User: The target is a bacterial transcriptional regulator of the ArsR family. Where does this 66-residue minibinder sit on it?

Target sequence: MILDTVDLPAEDPMTAAACLFHGFSDRSRLVILQHLLLGEHRVVELTDHLGLAQSTVSKHLACLRDCGLVTSRPQGRASIFSVTHPEATAQLLSAAETLLDLTGFAVTLCPNHGMSTHE

Starting binder: MEEILETLLRALKVSEPILAYMIRIQLRPYASAEEREAFIARLKATDDVEEKARLIREFVEEVGAR

A model of the two together, with the target as the first chain:
């Protein structure tokens, strides 16, 4: 190895996969991704859709960016967010829907998910 | 149902994988997994964008009327 950098934690495939899946592991982040799959958004537009404080949405967007799922660019004084790889992200989320259909959604994966234990 | 229709018609203009995902998640309460997959396959076999839009409107109306 010609260079040895200590800032490459993603060399472990399991750590990289865990980081990626962490991005998906929150209801608000999943809703943000759904909106961004339909087009780029400013933070204020996402706060309007989610009904969350701007600081909370910004923390979610930072998490998604750290996981490689979204990116931003400046537009005037605002930042515009978009999905980095929208087709691959949609394909992964579609596979998750298939798995949910196969495994009995609320009973198998999250029996105490903050929903009633009844339908 | 008008919000779901708007989402699907917008996804149609974005890409096929995003449209397929939106059909899977948005219509989960209204149609079985088998029905959603068959509809996605029907759209994939259709080349004309205006015909896809017509099929989307028809399907959403049908499953919403149940």
């Amino acid at each position: 190895m010609i260079l040895d950098t200590v800032d490459l934690p993603a060399e472990d495939p399991m750590t990289a996969a865990a980081c990626l899946f962490h991005g998906f592991s929150d209801r608000s982040r999943l809703v943000i991704l759904q909106h961004l799959l339909l087009g780029e958004h400013r933070v204020v537009e996402l706060t309007d859709h989610l009904g969350l404080a701007q600081s909370t949405v910004s923390k979610h967007l930072a998490c998604l960016r750290d996981c490689g799922l979204v990116t931003s660019r400046p537009q005037g004084r605002a930042s515009i967010f978009s999905v980095t790889h929208p087709e691959a992200t949609a394909q992964l989320l579609s596979a998750a829907e298939t798995l949910l259909d196969l495994t009995g959604f609320a009973v198998t994966l999250c029996p105490n998910h903050g929903m009633s234990t009844h339908e | 149902m008008e919000e779901i229709l708007e989402t699907l018609l917008r996804a149609l203009k974005v890409s096929e994988p995003i449209l397929a995902y939106m059909i899977r998640i948005q219509l989960r309460p209204y149609a079985s997994a088998e029905e959603r997959e068959a509809f996605i396959a029907r759209l994939k076999a259709t080349d004309d964008v205006e015909e896809k839009a017509r099929l989307i409107r028809e399907f959403v109306e049908e499953v919403g009327a149940r």

Model: The site is mostly helical, combining a largely nonpolar patch around target L37, L38, A90 and L93 with polar Q34 and S94 and acidic E87, E97 and D101. The binder's second helix supplies most of the contacts, while helix 1 reaches target L38 and helix 3 reaches target D101. All structures and binding effects here are model predictions, so experiments could show something different.

Each mutant is compared with the parent, meaning the best design so far, and only favorable mutants are carried forward.

User: What does A11Y+P17S do to the starting binder?

Model: The pair is computed to be strongly unfavorable. In the parent, A11 on helix 1 grazes target L38, and P17 on helix 2 rests against target E87. The mutant has no reliably predicted binding position. Tyrosine may be too bulky, or serine may lack proline's useful rigidity, but the effects cannot be separated.

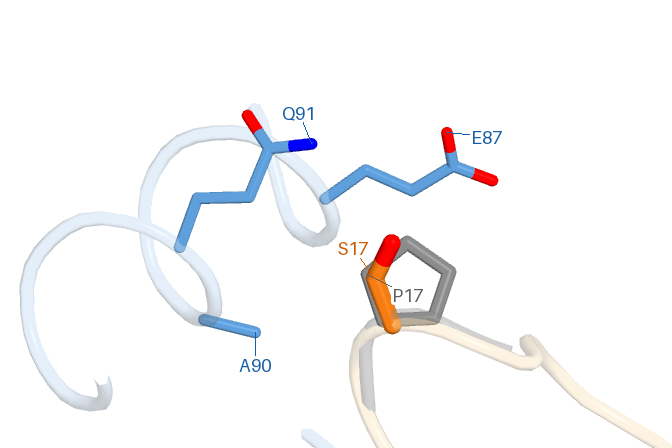
P17S is overlaid on the parent's pose near target E87, A90 and Q91, with the old side chain gray, the new one orange and target residues blue. The close-ups each come from a single predicted structure, whose polar contacts are dashed; some don't hold up in repeat predictions, and the text doesn't count them.

User: How about A20V+M22Q, both on helix 2?

Model: This mutant is also computed to be very unfavorable. Either residue at position 20 only brushes target S94. Binder M22 lies against target Q34 and L38, whereas glutamine keeps the leucine contact and hydrogen-bonds to the Q34 backbone. Meanwhile, binder Y21 and R24 lose their hydrogen bonds to target Q34 and S94, suggesting a less well seated helix.

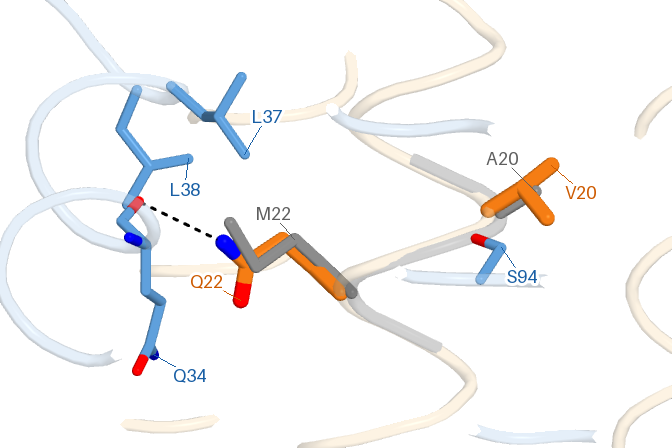
A20V+M22Q is shown with target Q34, L37, L38 and S94.

User: What happens with V14F?

Model: It is computed to be neutral, so valine stays. On helix 1, V14 scarcely reaches target L37 and L38, while phenylalanine settles against L38 and G39. Binder Y21 and M22 gain contacts and I18 loses target P86, with no net predicted benefit.

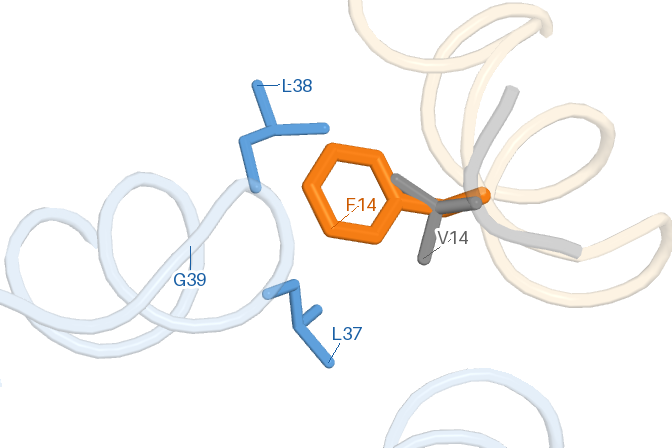
V14F appears beside target L37, L38 and G39.

User: And R28M?

Model: The computed effect is strongly unfavorable. R28 on helix 2 forms a salt bridge with target E97 and leans on L100, while methionine manages only a glancing contact with E97. Methionine is long but uncharged, so losing the charge pair probably explains much of the cost.

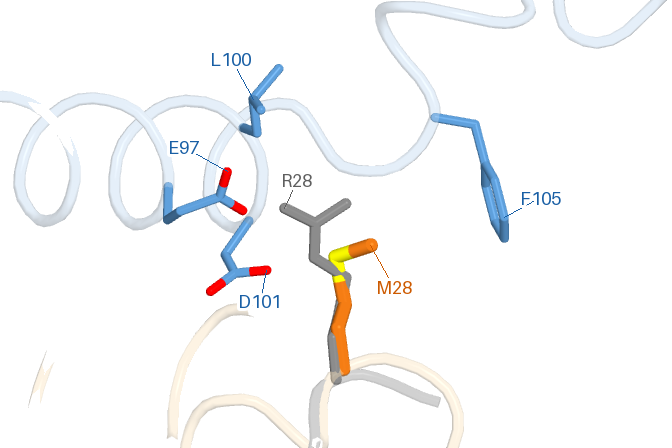
R28M is shown among target E97, L100, D101 and F105.

User: What about A11E?

Model: Glutamate there is computed to be highly unfavorable. Alanine makes only slight contact with target L38, yet replacing it leaves the binder without a dependable placement. Since the mutant containing A11Y behaves similarly, this position may need a small side chain, though the contacts alone do not establish why.

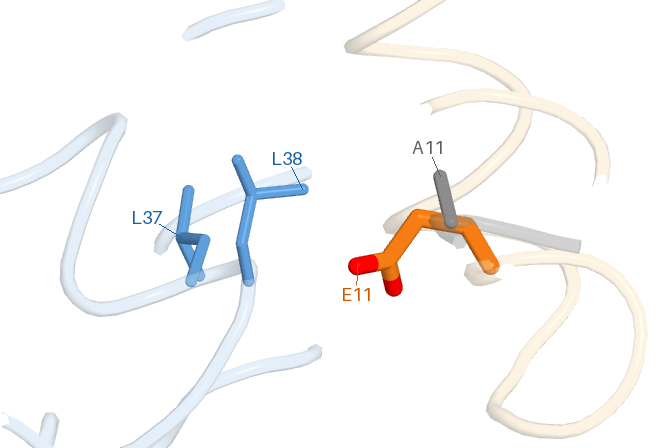
A11E is drawn with target L37 and L38.

User: How does V14K fare?

Model: It is computed to be favorable and becomes the parent. Lysine lies against target L38, which valine only skims. Binder Y21 gains contact with target E97, binder M22 reaches target L37, and binder R28 hydrogen-bonds to the E97 backbone, although binder I18 loses target P86. The neutral V14F shares most of these changes, so the difference may lie in the added hydrogen bond or in extra positive charge near an acidic target.

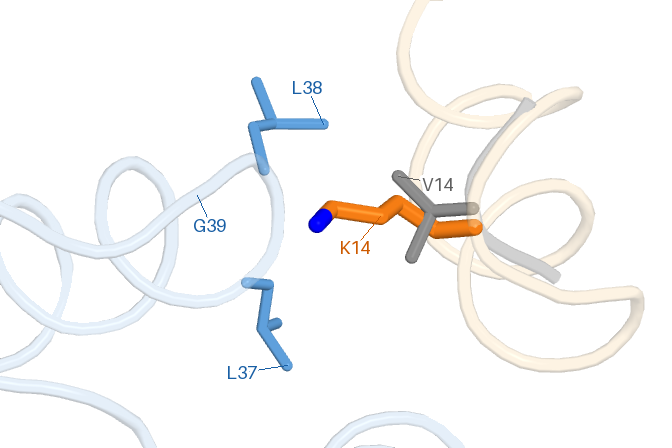
V14K appears with target L37, L38 and G39.

User: What does Y21R do in this parent?

Model: That substitution is computed to be severely unfavorable. Y21 on helix 2 sits at the center of the interface, hydrogen-bonding to target Q34 and touching L37, A90, L93 and E97. With arginine, no trustworthy arrangement emerges. A flexible, charged group likely substitutes poorly for an aromatic ring on this mostly nonpolar patch.

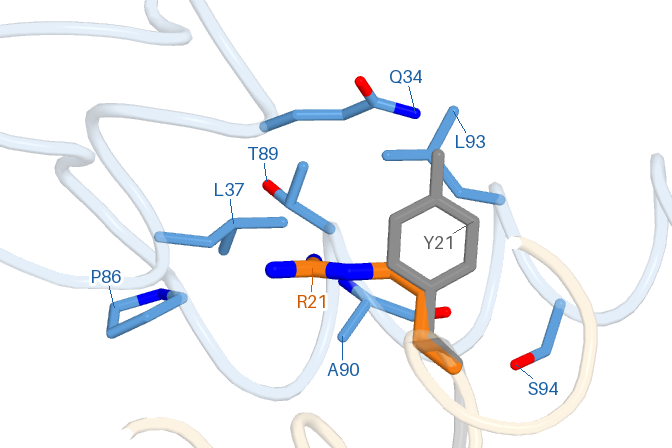
Y21R is overlaid on the parent's pose among target residues including Q34, L37, A90 and L93.

User: And R24M+R28T?

Model: Together they are computed to be strongly unfavorable. Methionine at binder position 24 still touches target E97 but loses arginine's hydrogen bond to S94. In this parent, R28 forms salt bridges with target E97 and D101 and contacts F105, whereas threonine hardly reaches E97. Given R28M, losing that arginine could account for much of the damage, but neither substitution is isolated here.

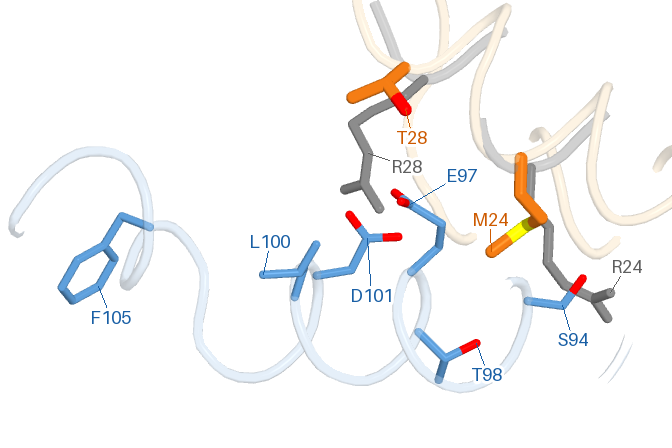
R24M+R28T is shown with target S94, E97, T98, L100, D101 and F105.

User: What is the effect of K13E?

Model: The charge reversal is computed to be neutral and is not kept. Neither side chain at this helix 1 position makes a lasting target contact, which plausibly explains the tolerance.

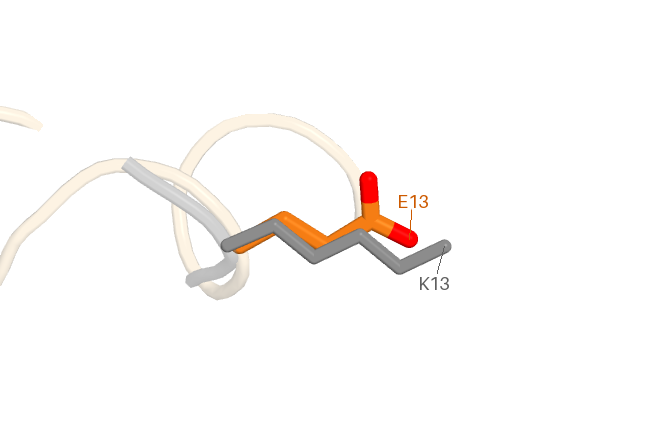
K13E is shown with no target residue close enough to draw.

User: How about K14E+Y21F?

Model: This combination is computed to be very unfavorable. Glutamate at binder position 14 still touches target L38. Phenylalanine retains most of tyrosine's packing but loses the hydrogen bond to target Q34 and the contact with E97. Binder I25 and A33 also lose contacts, though binder R36 gains a salt bridge to target E97. The missing hydroxyl, the reversed charge or both could be responsible.

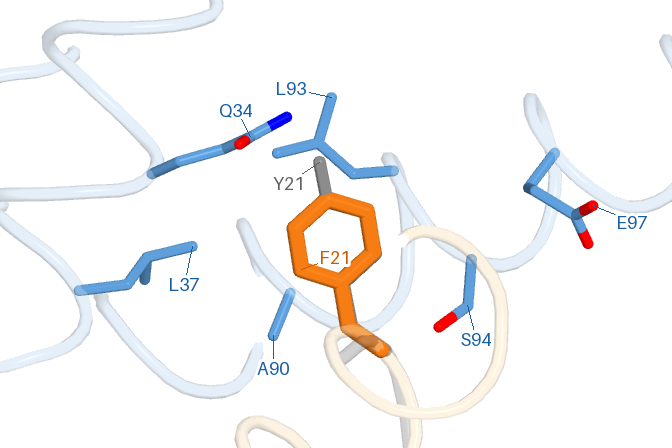
Y21F is drawn with target Q34, L37, A90, L93, S94 and E97.

User: What comes of R10Q+A33R?

Model: The computed result is neutral, leaving the parent unchanged. On helix 1, glutamine gives up arginine's hydrogen bond to the backbone of target L38 and most of its contact there. On helix 3, the new arginine touches target D101 as alanine does, without forming a salt bridge. Binder R36 gains one to target E97, so gains and losses may cancel.

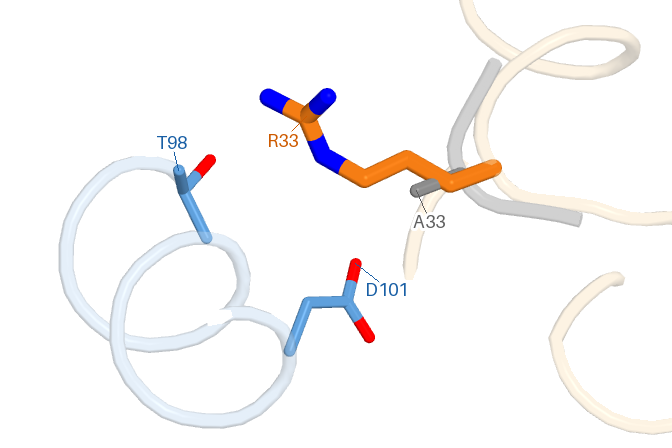
A33R appears beside target T98 and D101.

User: And I25R?

Model: Arginine here is computed to be favorable, and it joins V14K in the parent. Isoleucine on helix 2 rests against target E97 but offers nothing to its charge. Arginine preserves the contact and adds a salt bridge, the likely source of the gain.

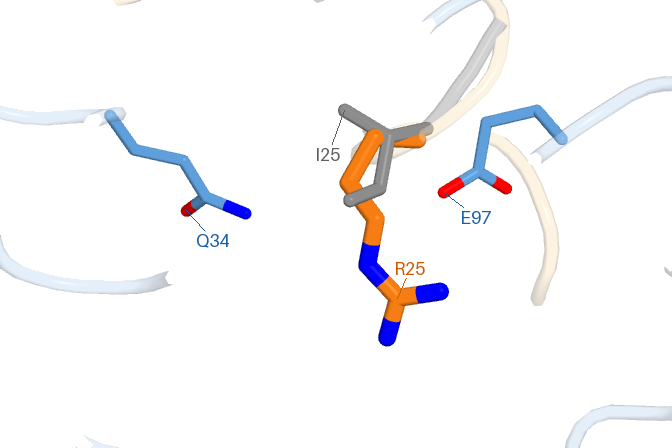
I25R is shown with target Q34 and E97.

User: What does Q26F+A33M do?

Model: The pair is computed to be favorable, and both substitutions are carried forward. On helix 2, phenylalanine lies against target Q34, which glutamine only grazes. On helix 3, methionine keeps alanine's contact with target D101 and extends to L102. Broader packing probably helps, although neither substitution can be credited alone.

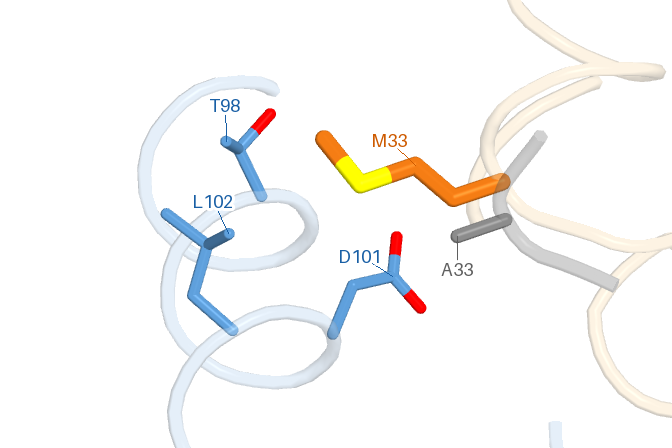
A33M is drawn with target T98, D101 and L102.

User: How does S15V+R24K compare?

Model: It is computed to be neutral, so the parent stands. Valine in the binder's loop touches target E87 just as serine does. Lysine preserves arginine's contacts with target S94 and E97, adding hydrogen bonds to the S94 backbone and T98. Binder P17 and I18 gain contacts while M22 loses target L37. Lysine seems an adequate replacement, but the extra bonds bring no overall predicted advantage.

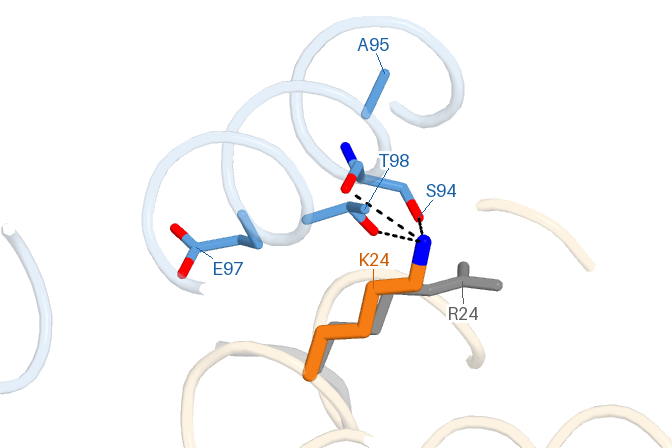
R24K appears with target S94, A95, E97 and T98.

User: What about R25W?

Model: Tryptophan is computed to be unfavorable. In the current parent, R25 lies along target E97 and L109, whereas the ring only skims Q34, E97 and L100. Binder Y21 also loses its contact with target E97. A flexible, positive side chain appears to suit this acidic spot better than a rigid aromatic one.

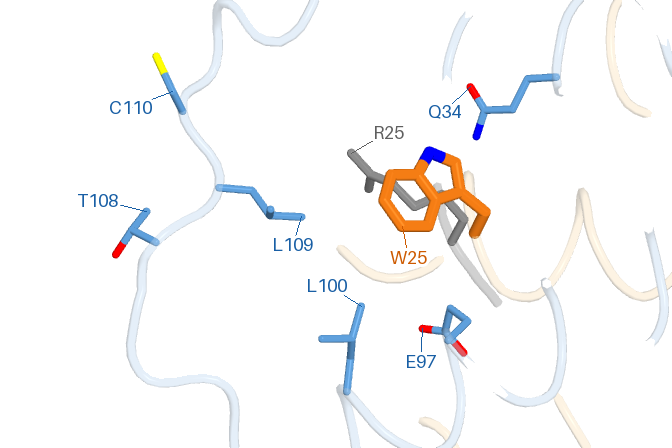
R25W is shown among target residues including Q34, E97, L100 and L109.

User: And I4V?

Model: Shortening this helix 1 side chain is computed to be neutral, and isoleucine stays. Neither residue holds a steady contact with the target. Binder R25 loses touch with target L109, apparently at little cost.

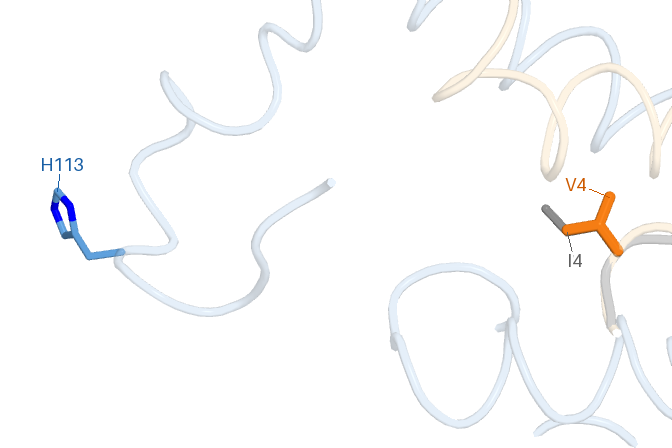
I4V is drawn with target H113.

User: What happens with P17K+R25I?

Model: This mutant is computed to be unfavorable. Lysine keeps proline's contact with target E87, adding a salt bridge to it and a hydrogen bond to Q91. Isoleucine at binder position 25 still touches target E97 but loses L109 and carries no charge. Undoing the favorable I25R plausibly outweighs the new bonds, although removing proline may have its own cost.

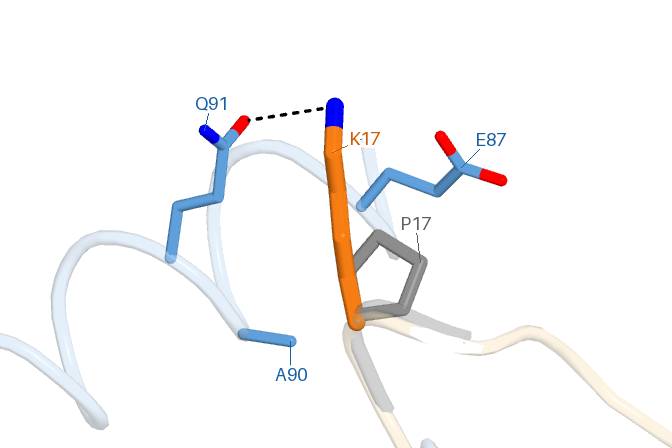
P17K appears beside target E87, A90 and Q91.

User: How about I4L+R36Y?

Model: The two are computed to be strongly unfavorable. Binder position 4 still has no steady target contact. On helix 3, R36 forms a salt bridge with target D101, while tyrosine makes no persistent contact. Binder R24 also shifts from target S94 toward T98 and D101. The lost bridge is the likelier cause, though leucine could disturb the binder's own packing.

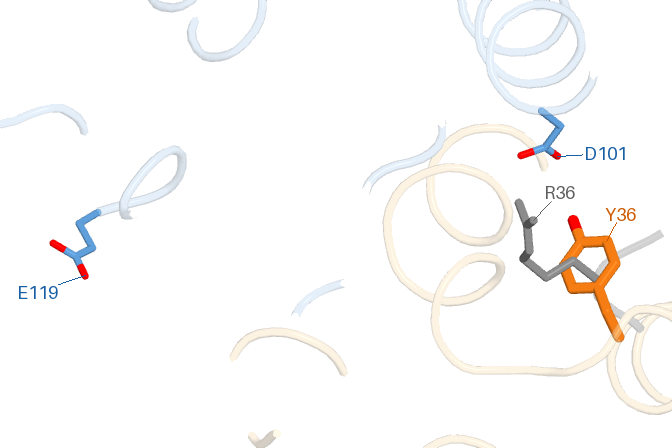
R36Y is shown with target D101 and E119.

User: Which design is best overall?

Model: It is V14K+I25R+Q26F+A33M, computed to be much more favorable than the start, with a confidently predicted interface.

Its sequence is: MEEILETLLRALKKSEPILAYMIRRFLRPYASMEEREAFIARLKATDDVEEKARLIREFVEEVGAR

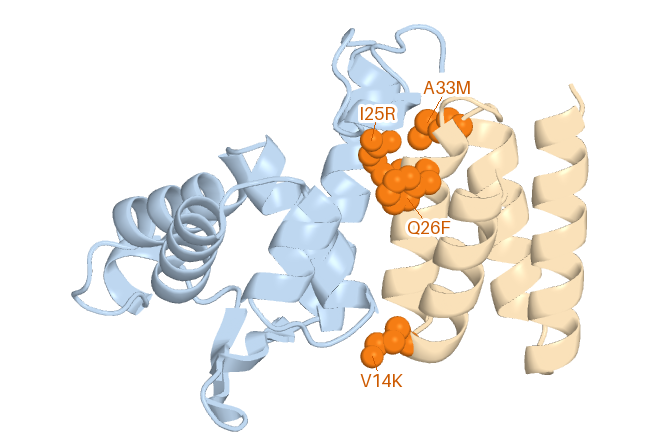
The whole final complex shows the target in pale blue and the binder in pale orange, with side chains that differ from the start as orange spheres.

User: So what does this target want from a binder?

Model: The predictions favor a helix with a nonpolar center and positive charges alongside it. Binder Y21 supplies an aromatic ring for target L37, A90 and L93, plus a hydrogen bond to Q34. Binder I18 and M22 add hydrophobic cover for target L37 and L38.

Around target E97 and D101, the predictions favor arginines at binder positions 25, 28 and 36, with single substitutions supporting the first two. Binder position 24 appears to accept arginine or lysine, both hydrogen-bonding to target S94. At the binder's edges, lysine is preferred at 14, and F26 with M33 is favored as a pair.

The predictions argue against replacing binder Y21, removing the arginines that face target E97 and D101, or putting glutamate, and possibly any bulky residue, at binder position 11. Added contacts alone do not ensure better predicted binding, especially when they come at the expense of these central interactions.